Target: DUF2185 domain-containing protein, from Silvimonas: MASSENQNNEQLDAKYSAHCIVSNRVLKDGARVGFLYREAADRDDDSGWCITAGDESQDYMDDVTNVSYVTLSAVLKCDSTIMNLLDSEVGAEYVRVGSSALFVRA
Starting binder, a nanobody numbered sequentially along its chain: QVQLQESGGGLVQAGGSLRLSCAASGRTDDIIGMGWFRQAPGKEREFVATVFFAEDLIVYADFVKGRFTLSRDNAKNMVYLQMNSLKPEDTAVYYCGATARSRSGGRLYIYFYWGQGTQVTVSS
Every structure and binding outcome here is a prediction computed from modelled complexes of target and binder; none has been measured.

## Trial 1: L108I

L108 sits in CDR3 of the starting design, which is the first running best. It lies against the target's F35, Y37 and E93, and its backbone hydrogen-bonds to Y37. The replacement is isoleucine, equally greasy but branched differently. What happens to binding in the L108I variant?

Result: It likely goes down, and the running best stays. I108 keeps F35, Y37 and the backbone bond but loses E93. The binder also shifts on the target, and V59 lets go of the target's L102. The altered side-chain shape probably fits less well here.

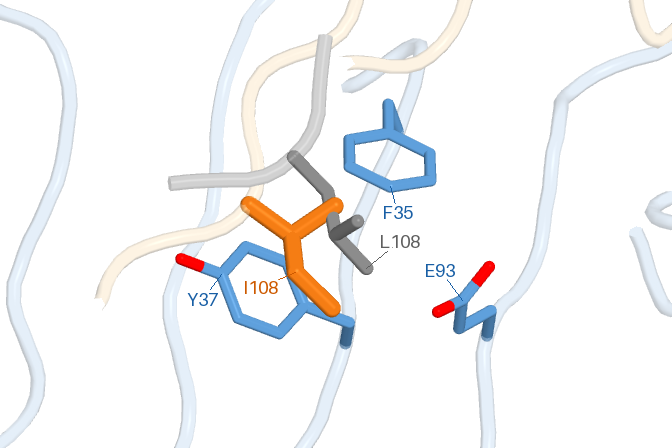
Close-up of L108I, with the old side chain in gray, the new one in orange and the target's F35, Y37 and E93 in blue. Here and below, any dashes link polar atoms that lie close in one sampled model; the text counts only contacts that most of the models share.

## Trial 2: E55W/S104N

Two loops change together. E55, in CDR2, only grazes the target's R105. S104, in CDR3, hydrogen-bonds to the target's Q58. Is the E55W/S104N variant worse at binding than the running best?

Result: Yes, much worse by prediction, so neither replacement is kept. The model gives no reliable placement for this variant, so there are no new contacts to read. One plausible factor is that tryptophan puts a bulky neutral group where a negative charge faced R105, but the pair can't be separated.

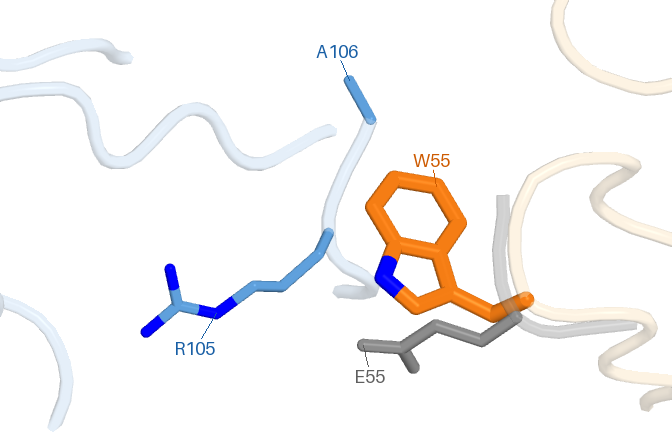
Close-up of E55W laid onto the earlier design's pose, near the target's R105 and A106.

## Trial 3: L108R

Position 108 returns, still with leucine against the target's F35, Y37 and E93 and a backbone bond to Y37. This time the replacement is long and positively charged. Does L108R make this binder a weaker binder of the target?

Result: Yes, far weaker by prediction, and leucine stays. R108 touches only Y37, and the backbone bond is gone. The binder shifts: F47 gains G98 and R107 gains C50, while I32 loses A106 and S104 loses Q58. A likely reason is that the arginine's charge goes unpaired, since this pose shows no salt bridge to E93.

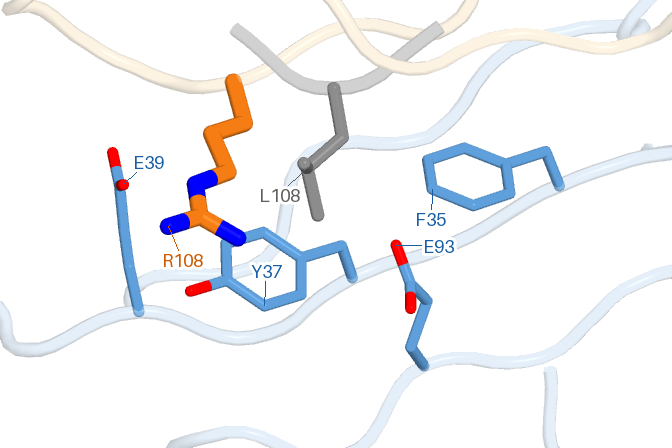
Close-up of L108R, with the target's F35, Y37, E39 and E93.

## Trial 4: F52Y

F52, in CDR2, rests on three target valines and near-neighbors in size: V95, V97 and V104. Tyrosine keeps the ring and adds a hydroxyl. What happens to binding in the F52Y variant?

Result: It likely goes up, and F52Y joins the running best. Y52 keeps all three valines, and its side chain hydrogen-bonds to the backbone of G98. Nearby, E55 reaches V104, R101 bonds to the backbone of A106 and I110 meets G54, while F47 loses V97 and V59 loses L102. The hydroxyl may help, but with so many contacts moving, its share is uncertain.

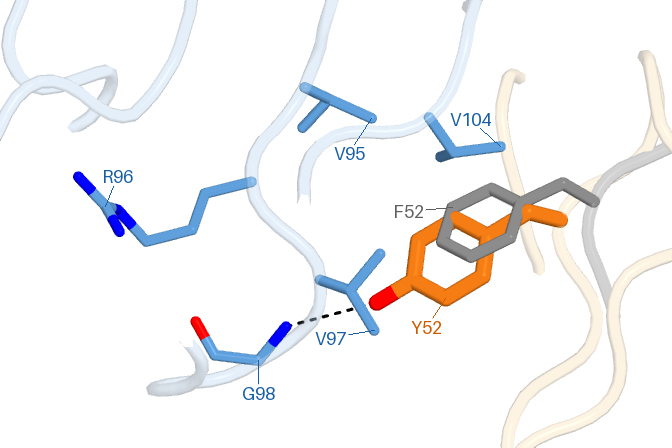
Close-up of F52Y, with the target's V95, R96, V97, G98 and V104.

## Trial 5: A54E/L57M

Both residues are in CDR2. A54 lightly touches the target's R105 and A106, and L57 lightly touches V97 and V104. Is the A54E/L57M variant worse at binding than the running best?

Result: Yes, much worse by prediction, and both replacements are dropped. No dependable pose emerges, so the contacts can't explain the fall. Glutamate is larger and more polar than alanine and may fit poorly beside A106, though the methionine could share the blame.

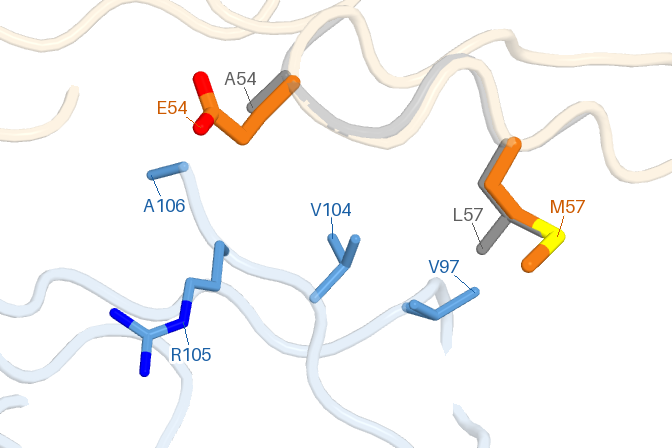
Close-up of L57M and A54E laid onto the earlier design's pose, near the target's V97, V104, R105 and A106.

## Trial 6: S104A/R107L/Y109F

Three CDR3 residues become less polar at once. S104 hydrogen-bonds to the target's Q58. R107 makes slight contact with I21, Y37 and C50. Y109 lies on Q58 and M61 and hydrogen-bonds to D62. Does S104A/R107L/Y109F make this binder a weaker binder of the target?

Result: No, a far stronger one by prediction, and all three replacements carry forward. A104 now meets M61, L107 settles on I21 and C50, and F109 keeps Q58 and M61 without the D62 bond. A54 gains A106, while the S102 side chain and the R103 backbone both bond to Q58. R101 loses its bond to A106, and L108 loses F35. Nonpolar side chains probably suit the greasy surface around I21 and M61, but the credit belongs to the trio.

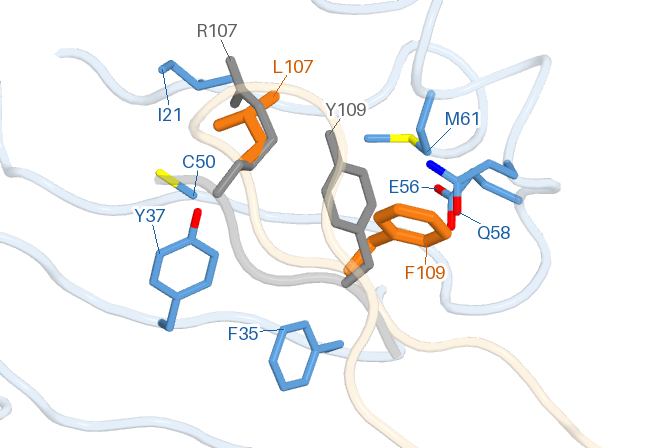
Close-up of Y109F and R107L, with the target's I21, F35, Y37, C50, E56, Q58 and M61.

## Trial 7: G106I/I110T

G106, in CDR3, just brushes the target's Y37. I110, in the same loop, touches F35 and G54. What happens to binding in the G106I/I110T variant?

Result: It likely stays put, and the running best is unchanged. I106 still only brushes Y37, and T110 keeps F35 but gives up G54. Perhaps neither side chain matters much here, or two small effects cancel.

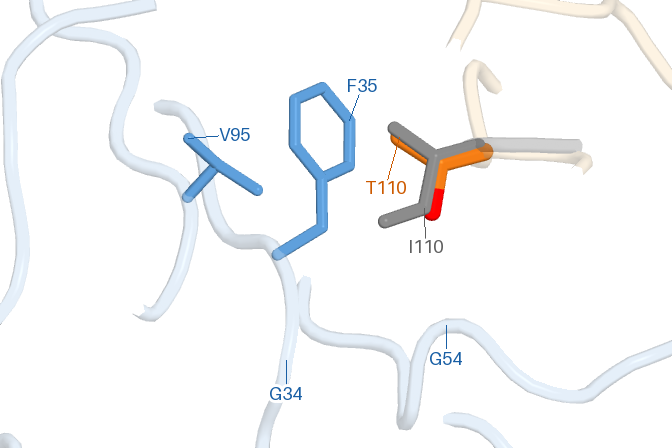
Close-up of I110T, with the target's G34, F35, G54 and V95.

## Trial 8: S102V/F109H

S102, in CDR3, hydrogen-bonds to the target's Q58. F109 lies against Q58 and M61. Is the S102V/F109H variant worse at binding than the running best?

Result: Yes, much worse by prediction, so serine and phenylalanine stay. V102 finds no lasting contact, and H109 holds only M61. R103 gains a salt bridge with E39 and L108 regains F35, but I32 loses V95, Y52 loses its G98 bond and A54 loses A106. Histidine, more polar than phenylalanine, is probably a poorer partner for M61, though the pair was tested only together.

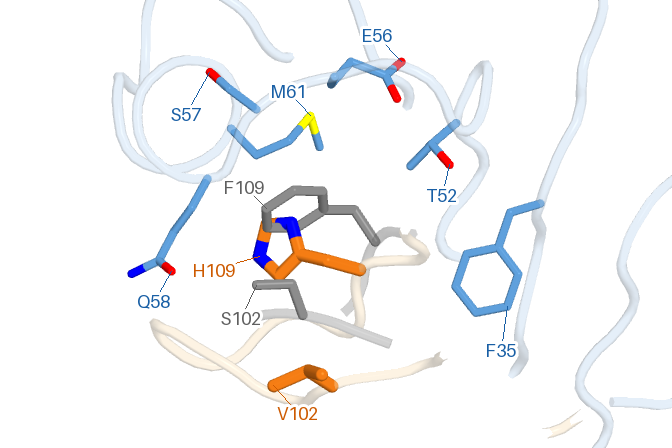
Close-up of F109H and S102V, with the target's F35, T52, E56, S57, Q58 and M61.

## Trial 9: I32S/L57I/G106D

Three loops change. I32, in CDR1, rests on the target's V95 and A106. L57, in CDR2, touches V97. G106, in CDR3, skims Y37. Does I32S/L57I/G106D make this binder a weaker binder of the target?

Result: Yes, far weaker by prediction, and none of the three is kept. The model can't place this variant with confidence. Serine offers little nonpolar surface to V95 and A106, which may contribute, but the trio hides each replacement's share.

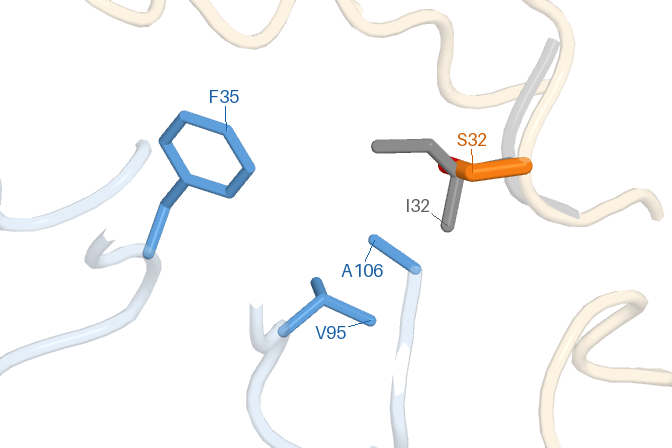
Close-up of I32S laid onto the earlier design's pose, near the target's F35, V95 and A106.

## Trial 10: Y52F

Y52, in CDR2, covers the target's V95, V97 and V104 and hydrogen-bonds to the backbone of G98. Phenylalanine takes the hydroxyl away again. What happens to binding in the Y52F variant?

Result: It likely stays put, and the running best keeps tyrosine. F52 still covers all three valines but has no bond to G98. E55 loses V104 and L57 loses V97. In this context the aromatic ring probably matters more than the hydroxyl.

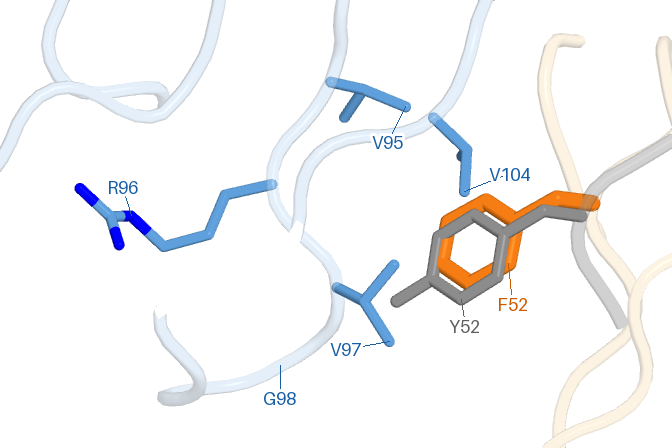
Close-up of Y52F, with the target's V95, R96, V97, G98 and V104.

## Trial 11: R101W

R101, in CDR3, lies against the target's E93 and forms a salt bridge with it. Tryptophan is large and aromatic but uncharged. Is the R101W variant worse at binding than the running best?

Result: Yes, much worse by prediction, and R101 stays. W101 turns to F35 and A106 instead. E55 gains a bond to the backbone of R105, while A54 loses A106 and L57 loses V97. A neutral ring can't replace the charge pairing with E93, which is the likely reason.

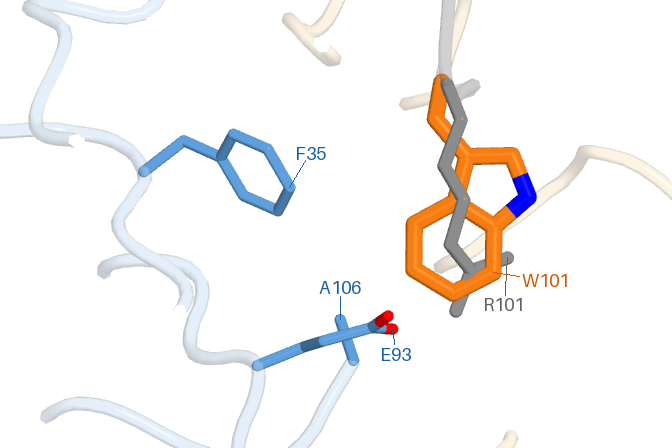
Close-up of R101W, with the target's F35, E93 and A106.

## Trial 12: E55N

E55, in CDR2, now lies against the target's V104 and R105. Asparagine is shorter and neutral. Does E55N make this binder a weaker binder of the target?

Result: Yes, weaker by prediction, and glutamate stays. N55 only skims V104 and no longer meets R105, although L108 regains F35. Losing a negative charge beside the positive R105 probably hurts.

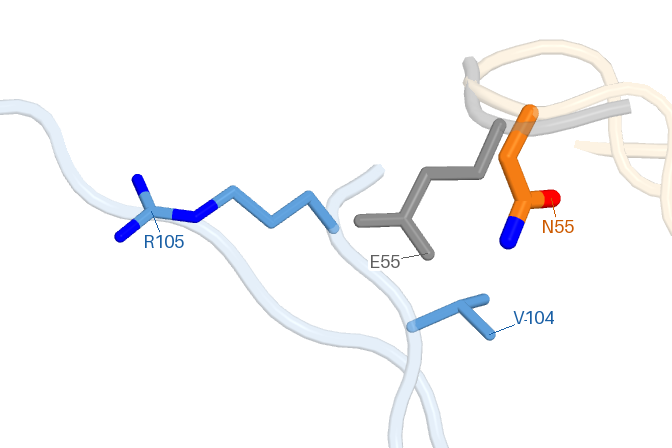
Close-up of E55N, with the target's V104 and R105.

## Trial 13: Y52W

Y52 still spans the target's V95, V97 and V104, with its side chain bonded to the backbone of G98. Tryptophan is a bigger aromatic. What happens to binding in the Y52W variant?

Result: It likely goes down, and by a lot, so tyrosine stays. W52 keeps the three valines but loses the G98 bond. F47 gains V97 and L108 gains F35, while I32 loses both V95 and A106 and E55 loses V104. Since phenylalanine also lacks that bond and does no harm, the larger ring is the likelier problem.

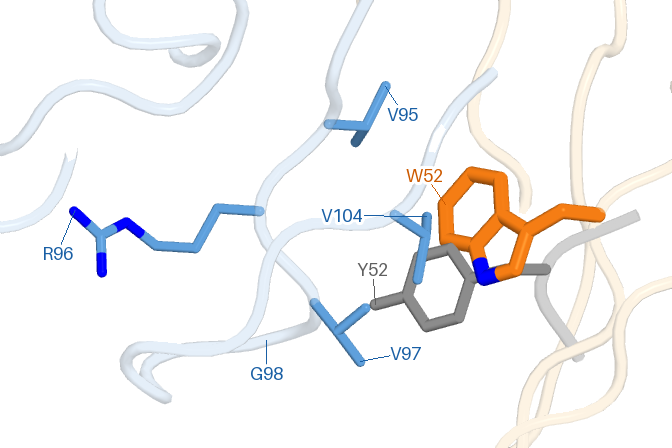
Close-up of Y52W, with the target's V95, R96, V97, G98 and V104.

## Trial 14: L107F/L108I

These are CDR3 neighbors. L107 touches the target's I21 and C50. L108 touches Y37 and bonds to it through its backbone. Is the L107F/L108I variant worse at binding than the running best?

Result: Yes, worse by prediction, and both leucines stay. F107 reaches I21, M61 and V67, and I108 touches F35 and Y37 with its backbone bond intact. R101 gains a bond to the backbone of A106, but the R103 backbone loses Q58. The contacts don't clearly account for the drop; phenylalanine's extra bulk is one possibility.

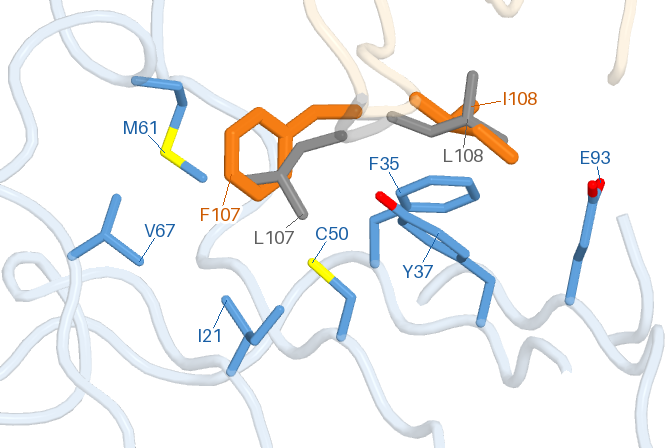
Close-up of L107F and L108I, with the target's I21, F35, Y37, C50, M61, V67 and E93.

## Trial 15: R103V/L107S

R103, in CDR3, hydrogen-bonds to the target's Q58 through its backbone. L107 touches I21 and C50. Does R103V/L107S make this binder a weaker binder of the target?

Result: Yes, far weaker by prediction, and neither replacement is kept. No trustworthy pose is available. Polar serine is probably a poor match for I21, but valine at 103 may matter as well.

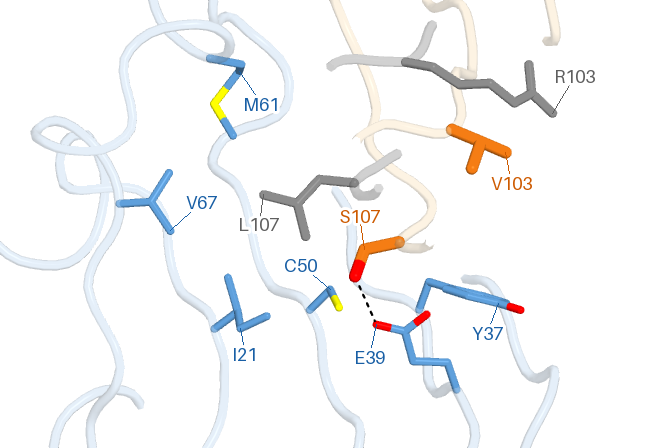
Close-up of L107S and R103V, with the target's I21, Y37, E39, C50, M61 and V67.

## Trial 16: Y52L/V59L/R101F

In CDR2, Y52 covers the target's V95, V97 and V104 and bonds to the backbone of G98, while V59 lightly touches V97. In CDR3, R101 pairs its charge with E93. What happens to binding in the Y52L/V59L/R101F variant?

Result: It likely goes down steeply, and the running best stands. The variant has no well-defined pose. Phenylalanine can't form a salt bridge with E93, a probable contributor, but the three effects can't be told apart.

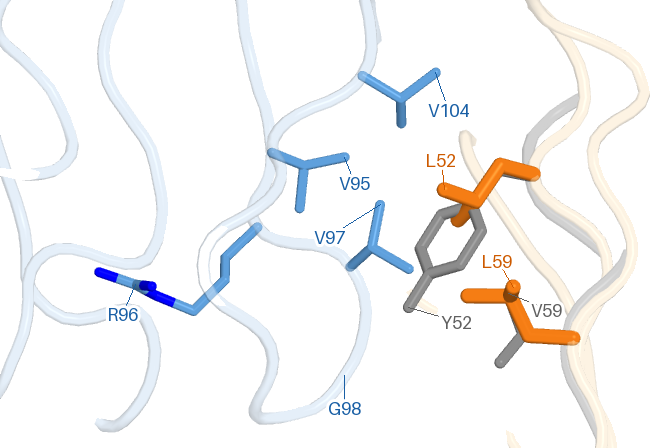
Close-up of Y52L and V59L laid onto the earlier design's pose, near the target's V95, R96, V97, G98 and V104.

## Trial 17: L108R/Y111Q

L108, in CDR3, touches the target's Y37 and bonds to it through its backbone. Y111, further along the loop, lies on S57. Is the L108R/Y111Q variant worse at binding than the running best?

Result: No, it's better by prediction, and both replacements carry forward. R108 touches F35 and Y37, keeps the backbone bond and forms a salt bridge with E93. Q111 lightly touches E56, S57 and Q58, while S102 loses its bond to Q58. Arginine's pairing with E93, absent in the earlier L108R variant, probably helps, though Y111Q may share the credit.

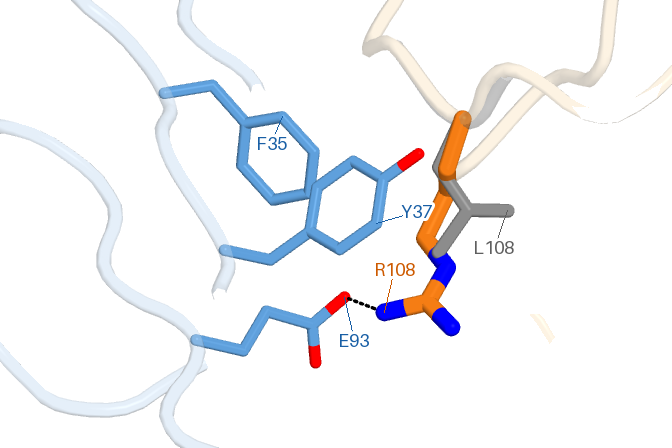
Close-up of L108R, with the target's F35, Y37 and E93.

## Trial 18: L107A

L107, in CDR3, now touches the target's I21, Y37, C50 and M61. Alanine is nonpolar too, but much smaller. Does L107A make this binder a weaker binder of the target?

Result: No, binding is unchanged by prediction, and the running best keeps leucine. A107 only skims Y37, so the lost contacts don't show up in the outcome. Perhaps avoiding a polar group matters more here than filling space.

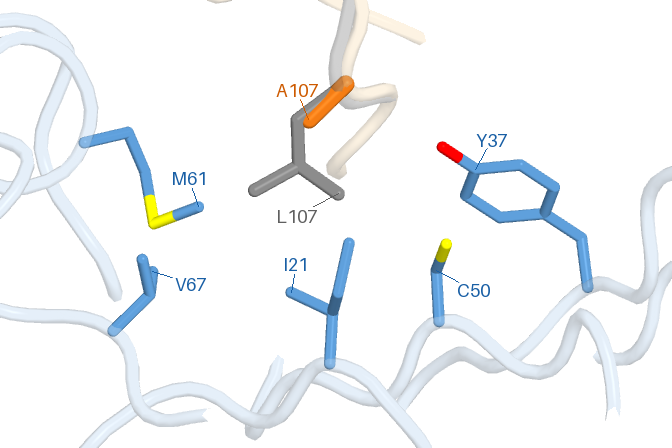
Close-up of L107A, with the target's I21, Y37, C50, M61 and V67.

## What this target wants from a binder

The overall best is the L108R/Y111Q variant, which also carries F52Y, S104A, R107L and Y109F. It is predicted to bind far more strongly than the starting design.

Final binder: QVQLQESGGGLVQAGGSLRLSCAASGRTDDIIGMGWFRQAPGKEREFVATVYFAEDLIVYADFVKGRFTLSRDNAKNMVYLQMNSLKPEDTAVYYCGATARSRAGGLRFIQFYWGQGTQVTVSS

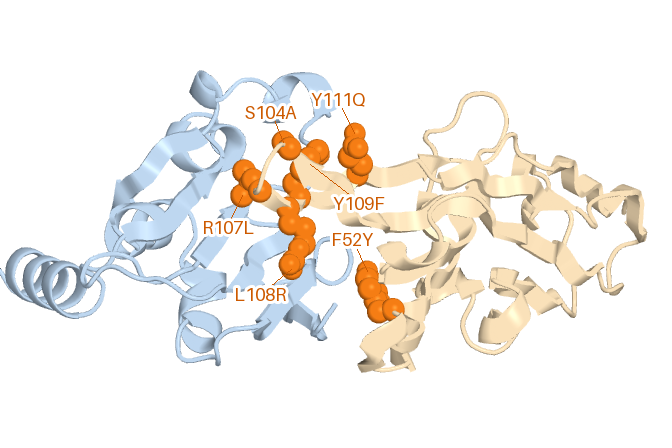
The whole final complex, with the target in pale blue, the binder in pale orange and the side chains that differ from the start as orange spheres.

The predictions favor a binder that matches two kinds of surface. Against the target's V95, V97 and V104, position 52 wants a tyrosine or phenylalanine ring; tryptophan is much worse, and leucine appears only in a failed trio. I32 adds nonpolar contact with V95 and A106.

Charge matters at the edges. R101 should stay to pair with E93, and E55 should stay beside R105. Position 108 depends on context: arginine fails in the starting design but succeeds later, alongside Y111Q, when it reaches E93. Isoleucine there does poorly alone and in a pair.

Near I21 and M61, the predictions favor nonpolar side chains: alanine at 104, leucine or alanine at 107, phenylalanine at 109. That gain came from a trio, so its shares are unknown. Serine at 107 and histidine at 109 both belong to failed pairs, as does glutamate at 54, where small alanine meets A106. Positions 106 and 110 tolerate isoleucine and threonine together.

What to avoid, then, is removing the charges that face E93 and R105, oversizing the ring at 52, and placing polar groups against the greasy patch.